# Substitutions in a nanobody against TsaE

The target was the tRNA threonylcarbamoyladenosine biosynthesis protein TsaE from Caldicellulosiruptor.

Target sequence: MKDLISYSYDETLSIGYKIGKNLFKGAIVTLHGDLGSGKTALARGIAKAFSIDDISSPTFTIFHIYDGKLPVYHFDIYRIEEDDLEDIGYEEYFYNDGVTLIEWADKLKRLYPKECLRIVIEKLDSNVRKIILEGIGDKYKRIEDVVEKDEDFGD

Starting nanobody, numbered sequentially along the chain: QLQLVESGGGLVQPGGSLRLSCEASGSIDGILMMAWYRQAPGKQRELVAWILNNGIIKYADSVKGRFTISRDNAKNTVYLQMNSLRPEDTAIYYCAARRLTDDGSEKHWGKGTPVTVSS

A model of the two together, with the target as the first chain:
């Protein structure tokens, strides 16, 4: 588990970019936090690592597919149930040829990924965020170490 | 309140075609997804196809290449074009929609339209 502090929107994007550069085919990222915490900003940063210039909040849809160096599957499951995710055929997207970003992943119980990068983002102030990284599984734990080293860089 | 009315079901010979329609009326703002399900006698209701409000479409493996889902936004109507029909496609076909609420969403169902594929 690794704690980071972001002092601006651009820094949140930069942290997302660093995370994205270390993701891999089939990776799952779960994004946790209240409305306005910066989950979509972090997701936008991750997507930039795959040459996706911008993403939309999936507020009015279940998920978006973005074409990049790898496909990015961006889910917001706030408004649906696990049975809907099974009907959608989530296996075609999770664990497959791209990277999956899941907002509101706390709603998942039996479908919660056994291995993933779990990210909690907390608003501390108008521009300040606490970002908590937890790698669940060996490949994801390496991401904690790389982002930590990058955070120490630039002294 | 959102209402869904299916039409176009009936009796058809194997190899034939039918086009199902589902017209949405009432509280039609905020529909995230519209879908076709079917339930054969003695079986569980199963997904046939869905279409999201952003245009993404999925089909059940059993109907891929034979069925086509489409939407006419001007008429608030979703269609299921069913070609190369087989006896195992016999079922009651239900339209469903998932609509936004203040805190989440709710699923709405039509009454269903029967389809029989028989010689």
């Amino acid at each position: 588990m690794k704690d980071l502090i972001s002092y601006s929107y651009d820094e949140t994007l930069s942290i997302g970019y660093k995370i994205g550069k270390n993701l891999f085919k089939g990776a799952i990222v779960t994004l946790h936090g209240d409305l306005g915490s910066g989950k979509t900003a972090l997701a936008r940063g991750i997507a930039k690592a795959f040459s996706i210039d911008d993403i939309s909040s999936p507020t009015f849809t279940i998920f978006h597919i973005y074409d990049g160096k790898l496909p990015v599957y961006h889910f917001d499951i706030y408004r649906i149930e696990e049975d809907d995710l099974e009907d959608i055929g989530y296996e075609e997207y999770f664990y497959n040829d791209g990277v999956t970003l899941i907002e509101w992943a706390d709603k998942l119980k039996r479908l919660y990924p056994k291995e993933c990068l779990r990210i909690v983002i907390e608003k501390l102030d108008s521009n300040v965020r606490k970002i908590i990284l937890e790698g669940i599984g060996d490949k994801y734990k390496r991401i904690e170490d790389v982002v930590e080293k990058d955070e120490d860089f630039g002294d | 309140q959102l209402q869904l009315v299916e039409s176009g079901g009936g009796l058809v010979q194997p190899g034939g075609s039918l086009r199902l329609s589902c017209e949405a009326s009432g509280s039609i703002d905020g529909i995230l997804m519209m879908a076709w399900y079917r339930q054969a006698p003695g079986k569980q209701r199963e997904l046939v196809a869905w279409i999201l409000n952003n245009g993404i479409i999925k089909y059940a493996d059993s109907v891929k290449g034979r069925f086509t889902i489409s939407r006419d936004n001007a008429k608030n109507t979703v269609y299921l074009q069913m070609n190369s029909l087989r006896p195992e496609d016999t079922a009651i076909y239900y339209c469903a929609a998932r609509r936004l609420t203040d805190d989440g969403s709710e699923k709405h169902w039509g009454k269903g339209t029967p389809v029989t594929v028989s010689s």

All structures and changes in binding described here came from computation, not experiment.

## 1. L32I/M33L

The CDR1 substitutions L32I/M33L left computed binding about level, and the starting design remained the baseline. Leu32 had packed against target Phe60, whereas Ile32 only grazed it. Position 33 lay at the margin of contact with either side chain. Elsewhere, binder Leu52 gained packing on target Ile62 and binder Asn53 lost packing on target Thr61, so small changes may have cancelled.

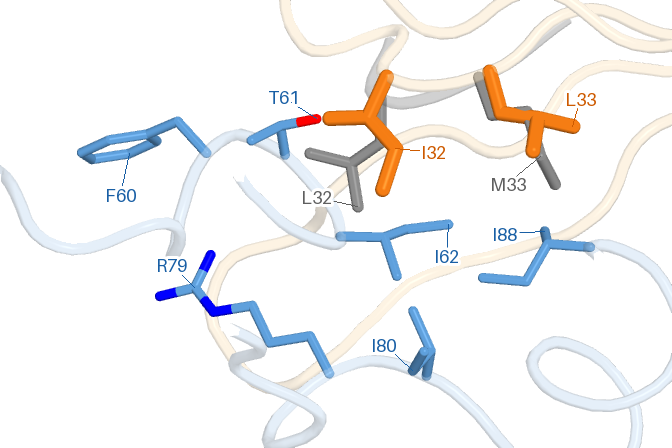
L32I/M33L near target Phe60, Ile62 and Ile88, with old side chains in gray, new ones in orange and target residues in blue. Here and below, any dashes link polar atoms that lie close in one sampled model; some don't hold up in repeat predictions, and the text doesn't count them.

## 2. S105Y

Computed binding fell sharply with S105Y in CDR3, and the variant was discarded. Ser105 had rested against target Arg79 and hydrogen-bonded to its backbone. A tyrosine ring may be too large for so close an approach, although the variant gave no reliable pose in which to check this.

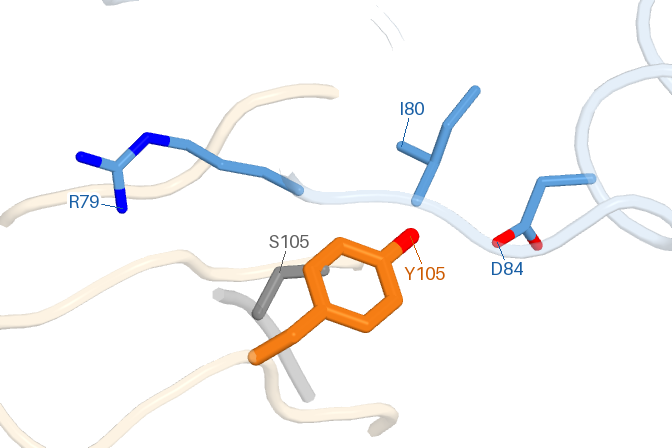
S105Y laid onto the earlier design's pose, beside target Arg79, Ile80 and Asp84.

## 3. K107L

The CDR3 substitution K107L was predicted to destabilize the complex and was not kept. Lys107 had formed salt bridges with target Asp84 and Asp87, both in a helix. The variant could not be placed with confidence, but leucine cannot pair with these carboxylates, making lost charge complementarity a likely cause.

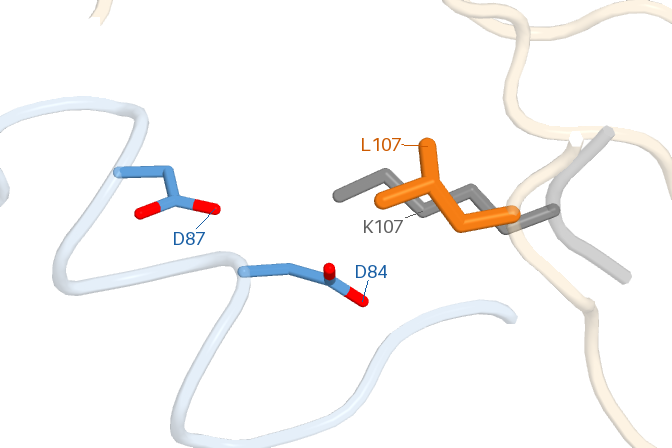
K107L with target Asp84 and Asp87.

## 4. R98K/D103F

By the score, R98K/D103F in CDR3 roughly equalled the baseline, which was retained. Lys98 preserved the arginine's packing and salt bridge with target Asp84, suggesting that either cation could serve. Phe103 only brushed target Arg79 and lacked the hydrogen bond from the Asp103 backbone to target Tyr78. A new bond between the backbones of binder Ser105 and target Arg79 may have compensated.

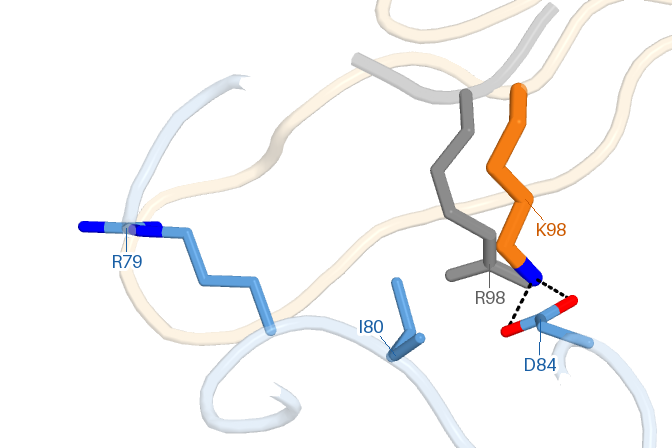
R98K with target Arg79, Ile80 and Asp84.

## 5. K58V/S105E

The variant K58V/S105E was inferior by the score and was set aside. In CDR2, Lys58 had packed on target Ile88, hydrogen-bonded to its backbone and formed a salt bridge with target Glu92. A valine side chain can make neither polar interaction, and glutamate might fit poorly where binder Ser105 met the target backbone. With the new pose uncertain, the loss could not be assigned to either substitution.

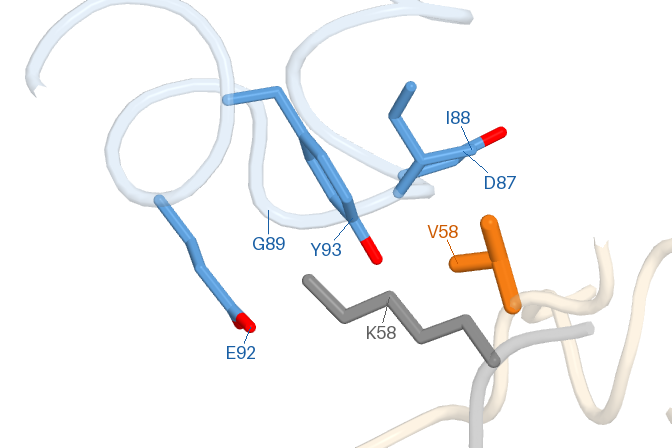
K58V with target Ile88, Gly89 and Glu92.

## 6. L52H

With L52H in CDR2, computed binding went far down, so leucine stayed. Leu52 had packed against Phe63 on a target strand. No dependable binding geometry emerged for the variant, but a polar imidazole plausibly suited this hydrophobic surface less well.

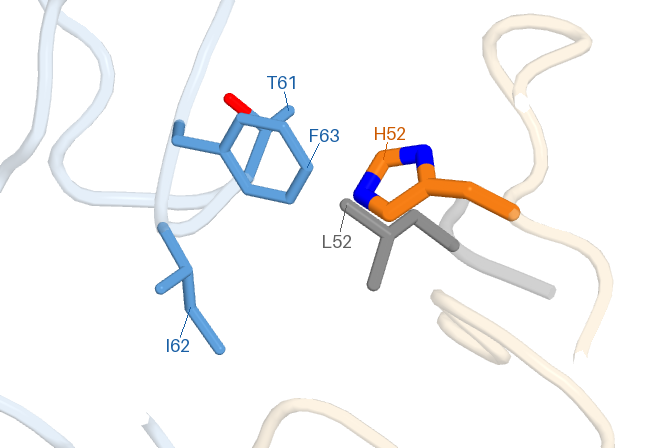
L52H with target Thr61, Ile62 and Phe63.

## 7. W50I

The CDR2 substitution W50I was predicted to stabilize the complex greatly, and this variant became the baseline. Trp50 had packed on target Phe63 and Ile88 and hydrogen-bonded to the backbone of Asp87. The smaller Ile50 packed only against Asp87.

Its neighbors, however, made new contacts: binder Met33 with target Asp84, and binder Leu52 with target Ile62 and Ile88. Removing the bulky indole may have let the surrounding surfaces fit more closely. This apparently outweighed the loss of binder Leu32's packing on target Phe60 and of binder Lys58's hydrogen bond to target Ile88.

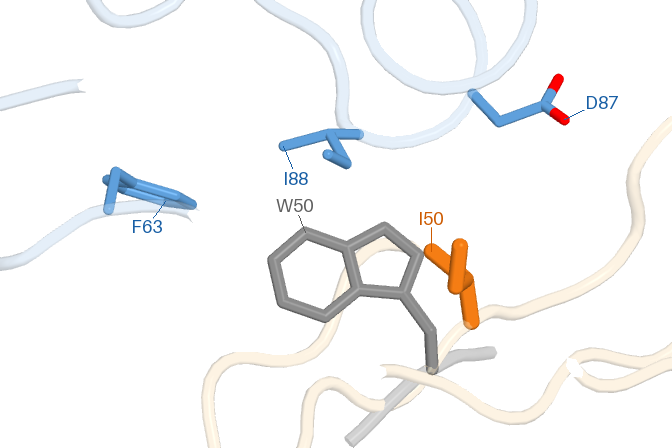
W50I with target Phe63, Asp87 and Ile88.

## 8. L100E

Computed binding went up with L100E in CDR3, which was carried forward. Like leucine, Glu100 packed against the target loop residues Phe60 and Arg79, but it also formed a salt bridge with the arginine. That pairing may explain the gain, which came even though binder Met33 and Leu52 lost packing on target Ile62.

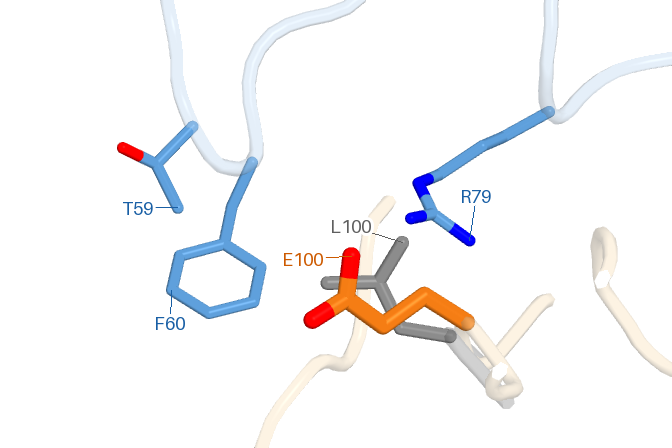
L100E with target Thr59, Phe60 and Arg79.

## 9. E100A/D102E

The CDR3 pair E100A/D102E was superior by the score and gave the next baseline. Ala100 surrendered the salt bridge yet still packed on target Phe60 and Arg79, while binder residue 102 only skimmed Arg79 before and after. The bridge was evidently dispensable in this combination, but the contacts did not explain the gain, and neither substitution was tested alone.

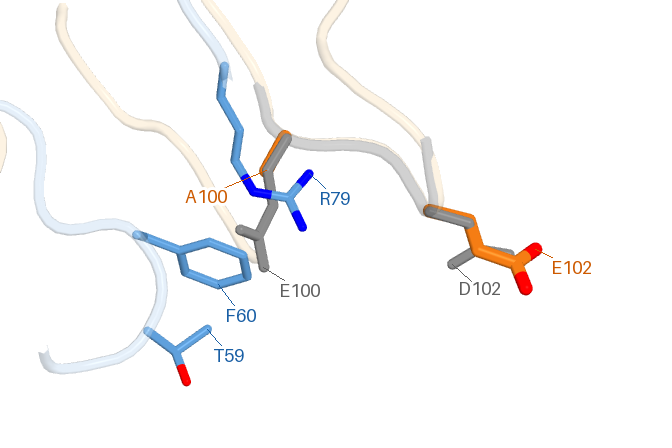
E100A/D102E with target Thr59, Phe60 and Arg79.

## 10. L52W/G104I

A large destabilization was predicted for L52W/G104I, and both substitutions were dropped. Leu52 had packed on target Phe63 and Ile88, whereas Trp52 met Ile62, Asp84 and Ile88. In CDR3, the Gly104 backbone had hydrogen-bonded to target Arg79, but Ile104 made no lasting contact.

Binder Leu32 and Ala100 both lost their packing on target Phe60, as did binder Met33 on target Asp84, although binder Lys107 gained a salt bridge with target Asp87. Added bulk at either site may have disturbed the wider fit.

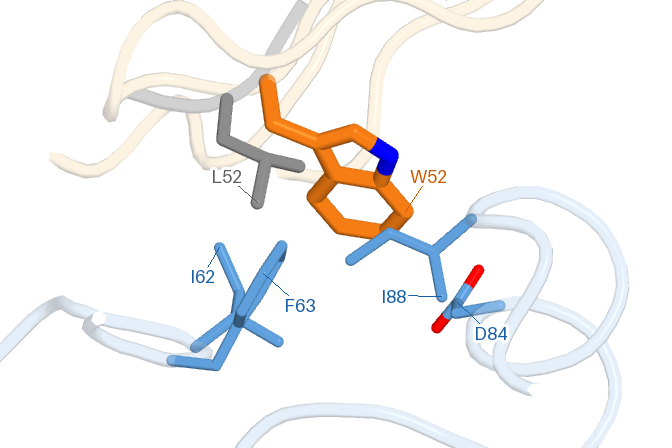
L52W with target Ile62, Phe63, Asp84 and Ile88.

## 11. I50F

The single substitution I50F sent computed binding steeply down, so isoleucine was retained. Phe50 kept the packing on target Asp87 and also reached Ile88, while binder Asn53 and Asn54 settled against target Thr61. However, binder Met33 lost its packing on target Asp84, and binder Leu52 its packing on target Ile88. Both contacts had appeared when Trp50 was replaced, supporting the inference that an aromatic ring here hindered its neighbors.

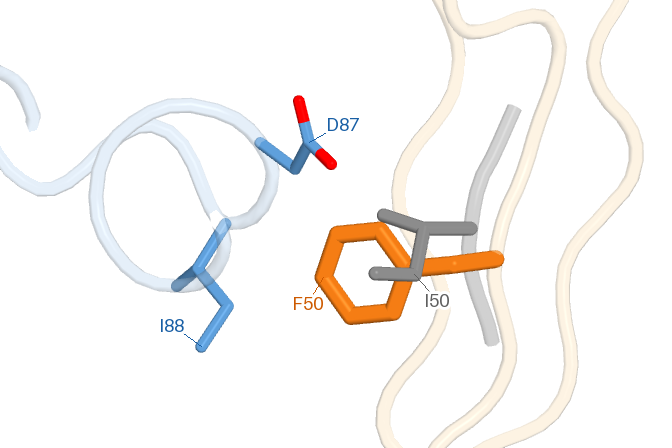
I50F with target Asp87 and Ile88.

## 12. L32N/N53I

The variant L32N/N53I was far inferior by the score and was rejected. Leu32 had packed on target Phe60, Ile62 and Arg79; Asn32 kept the first two and hydrogen-bonded to the Arg79 backbone. In CDR2, Ile53 exchanged the asparagine's hydrogen bond to the target Phe60 backbone for packing on Phe60 and Thr61. Burying an amide among hydrophobic groups, or depriving a backbone group of its partner, could each have been costly.

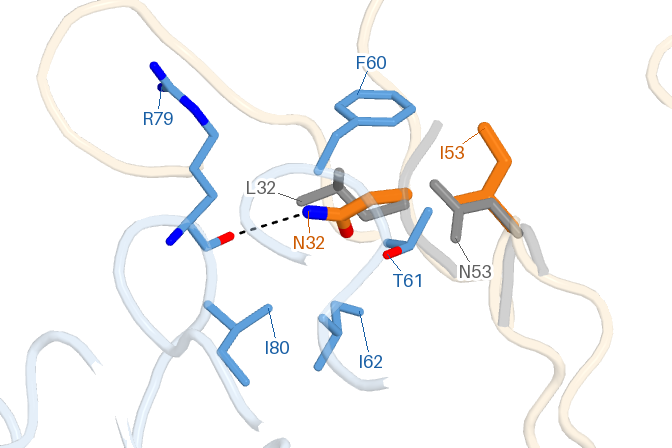
L32N/N53I with target Phe60, Thr61, Ile62 and Arg79.

## 13. I50W/A100E

Restoring two earlier residues through I50W/A100E lowered computed binding greatly, and the baseline stood. Trp50 recovered its original contacts, but packing was again lost between binder Met33 and target Asp84 and between binder Leu52 and target Ile88. Glu100 lay against target Arg79 without a salt bridge and lacked the alanine's contact with Phe60. The resemblance to I50F pointed toward the large ring, though Glu100 may have contributed.

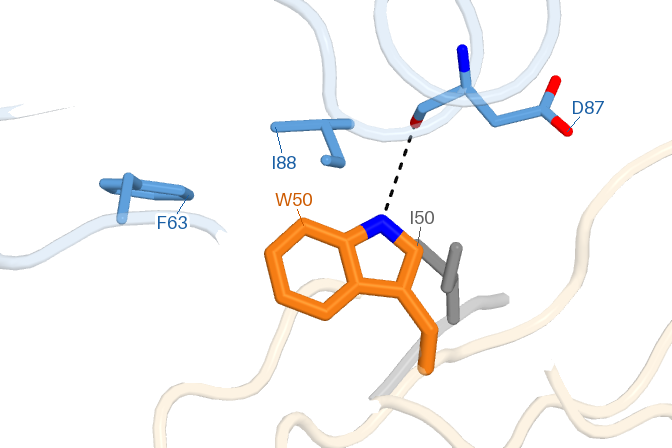
I50W with target Phe63, Asp87 and Ile88.

## 14. M33K/E102W

Together, M33K/E102W were predicted to destabilize the complex severely and were not adopted. Where Met33 had packed on target Asp84, Lys33 formed salt bridges with Asp84 and Asp87. Binder Trp102, like the glutamate, scarcely reached target Arg79, and binder Ala100 lost its packing there. The new bridges may not have repaid the cost of desolvating a lysine at a patch already served by binder Arg98 and Lys107, but the tryptophan's effect could not be separated.

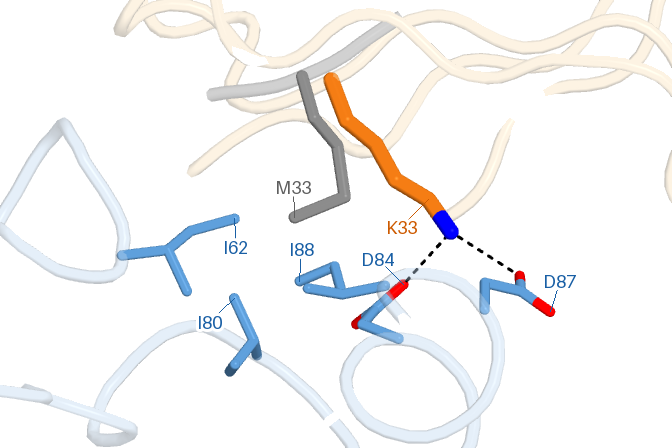
M33K with target Ile62, Asp84 and Asp87.

## 15. N54S

Computed binding went down with N54S in CDR2, so asparagine was kept. Both residues hydrogen-bonded to the backbone of target Phe63, and the contacts left the difference unexplained.

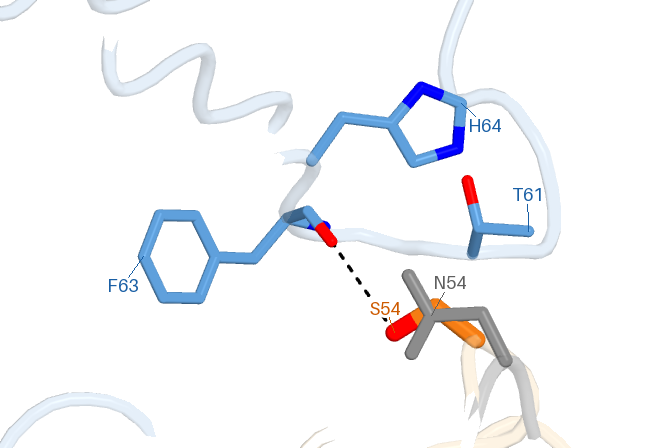
N54S with target Thr61, Phe63 and His64.

## 16. K58L/E102D

By the score, K58L/E102D was markedly inferior, and the baseline was unchanged. Lys58 had packed on target Ile88 and Gly89, while Leu58 held only Ile88. Binder Ile50 gained packing on that same residue as binder Leu52 lost it. Position 102 remained barely in reach of target Arg79, so the CDR2 rearrangement seemed the likelier cause, though it was not isolated.

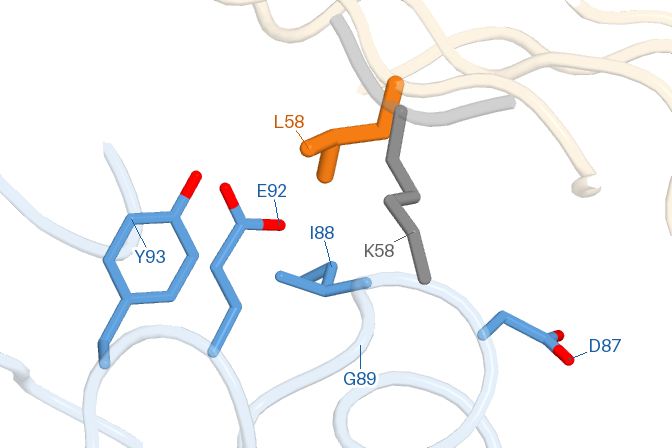
K58L with target Asp87, Ile88 and Gly89.

## 17. K58N/D103F

The pair K58N/D103F made little difference to computed binding and was not carried forward. Asn58 still packed on target Ile88 and traded the lysine's contact with Gly89 for a hydrogen bond to the Asp87 backbone, perhaps an even exchange. Binder residue 103 only grazed target Tyr78 and Arg79, whether aspartate or phenylalanine.

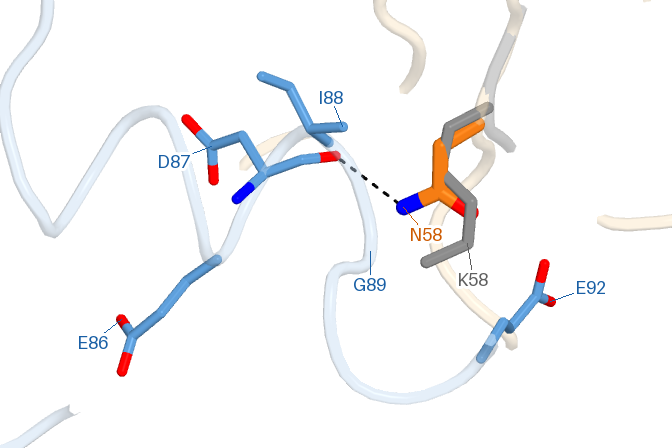
K58N with target Asp87, Ile88 and Gly89.

## 18. I56F/K58N

The CDR2 combination I56F/K58N was predicted to stabilize the complex and was adopted. Ile56 had packed on target Phe63 and Ile65, whereas Phe56 reached from Phe63 to the helical residues Ile88 and Tyr93. Asn58 kept the lysine's packing on target Ile88, lost that on Gly89, and hydrogen-bonded to the backbones of Asp87 and Ile88. Binder Leu52 no longer packed on target Phe63.

Because K58N had been neutral alongside D103F, the ring's fit in this hydrophobic cluster was a plausible source of the gain. I56F was never tested alone, however, and the two substitutions may have cooperated.

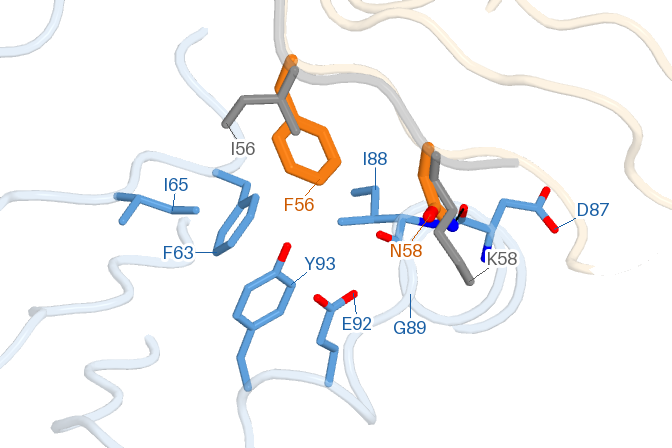
I56F/K58N with target Phe63, Ile65, Asp87, Ile88 and Tyr93.

## The resulting design and what the predictions favored

Variant 18 was the best overall. It carried W50I/I56F/K58N/L100A/D102E, its interface was modelled with confidence, and its computed binding was far above that of the starting nanobody.

Final sequence: QLQLVESGGGLVQPGGSLRLSCEASGSIDGILMMAWYRQAPGKQRELVAIILNNGFINYADSVKGRFTISRDNAKNTVYLQMNSLRPEDTAIYYCAARRATEDGSEKHWGKGTPVTVSS

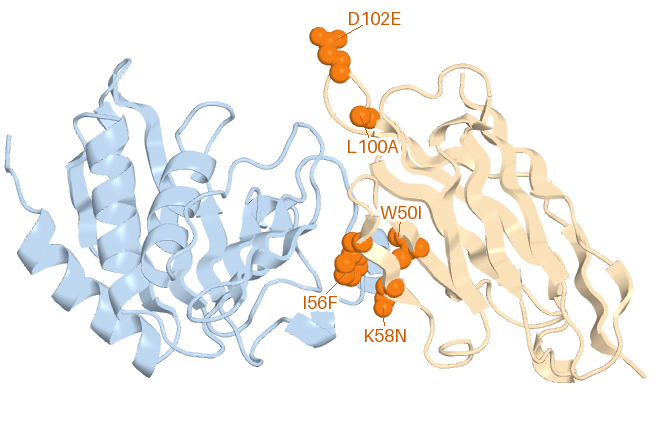
The whole final complex, with the target in pale blue, the binder in pale orange and side chains that differ from the start as orange spheres.

Against the hydrophobic surface of target Ile62, Phe63, Ile88 and Tyr93, the predictions favored leucine at binder position 52 and phenylalanine at 56, with asparagine at 58 bonding to the adjacent backbone. Position 50 did best with a compact aliphatic side chain, and binder Asn53 and Asn54 supplied amides for the target backbone at Phe60 and Phe63.

The acidic target residues Asp84 and Asp87 were matched by cations at binder positions 98 and 107, packing from Met33 and a hydrogen bond from framework Tyr37. Around target Phe60 and Arg79, the favored binder had a hydrophobic Leu32 and small residues at 100, 104 and 105, with Thr101, Gly104 and Ser105 providing hydrogen bonds.

Single substitutions argued against an aromatic ring at binder position 50, histidine at 52, serine at 54, tyrosine at 105 and leucine at 107. Paired ones cast less certain doubt on aliphatic residues at 58, lysine at 33 and added bulk at 52 or 104. Extra contacts at one position did not reliably raise computed binding, particularly when neighboring residues lost their own packing.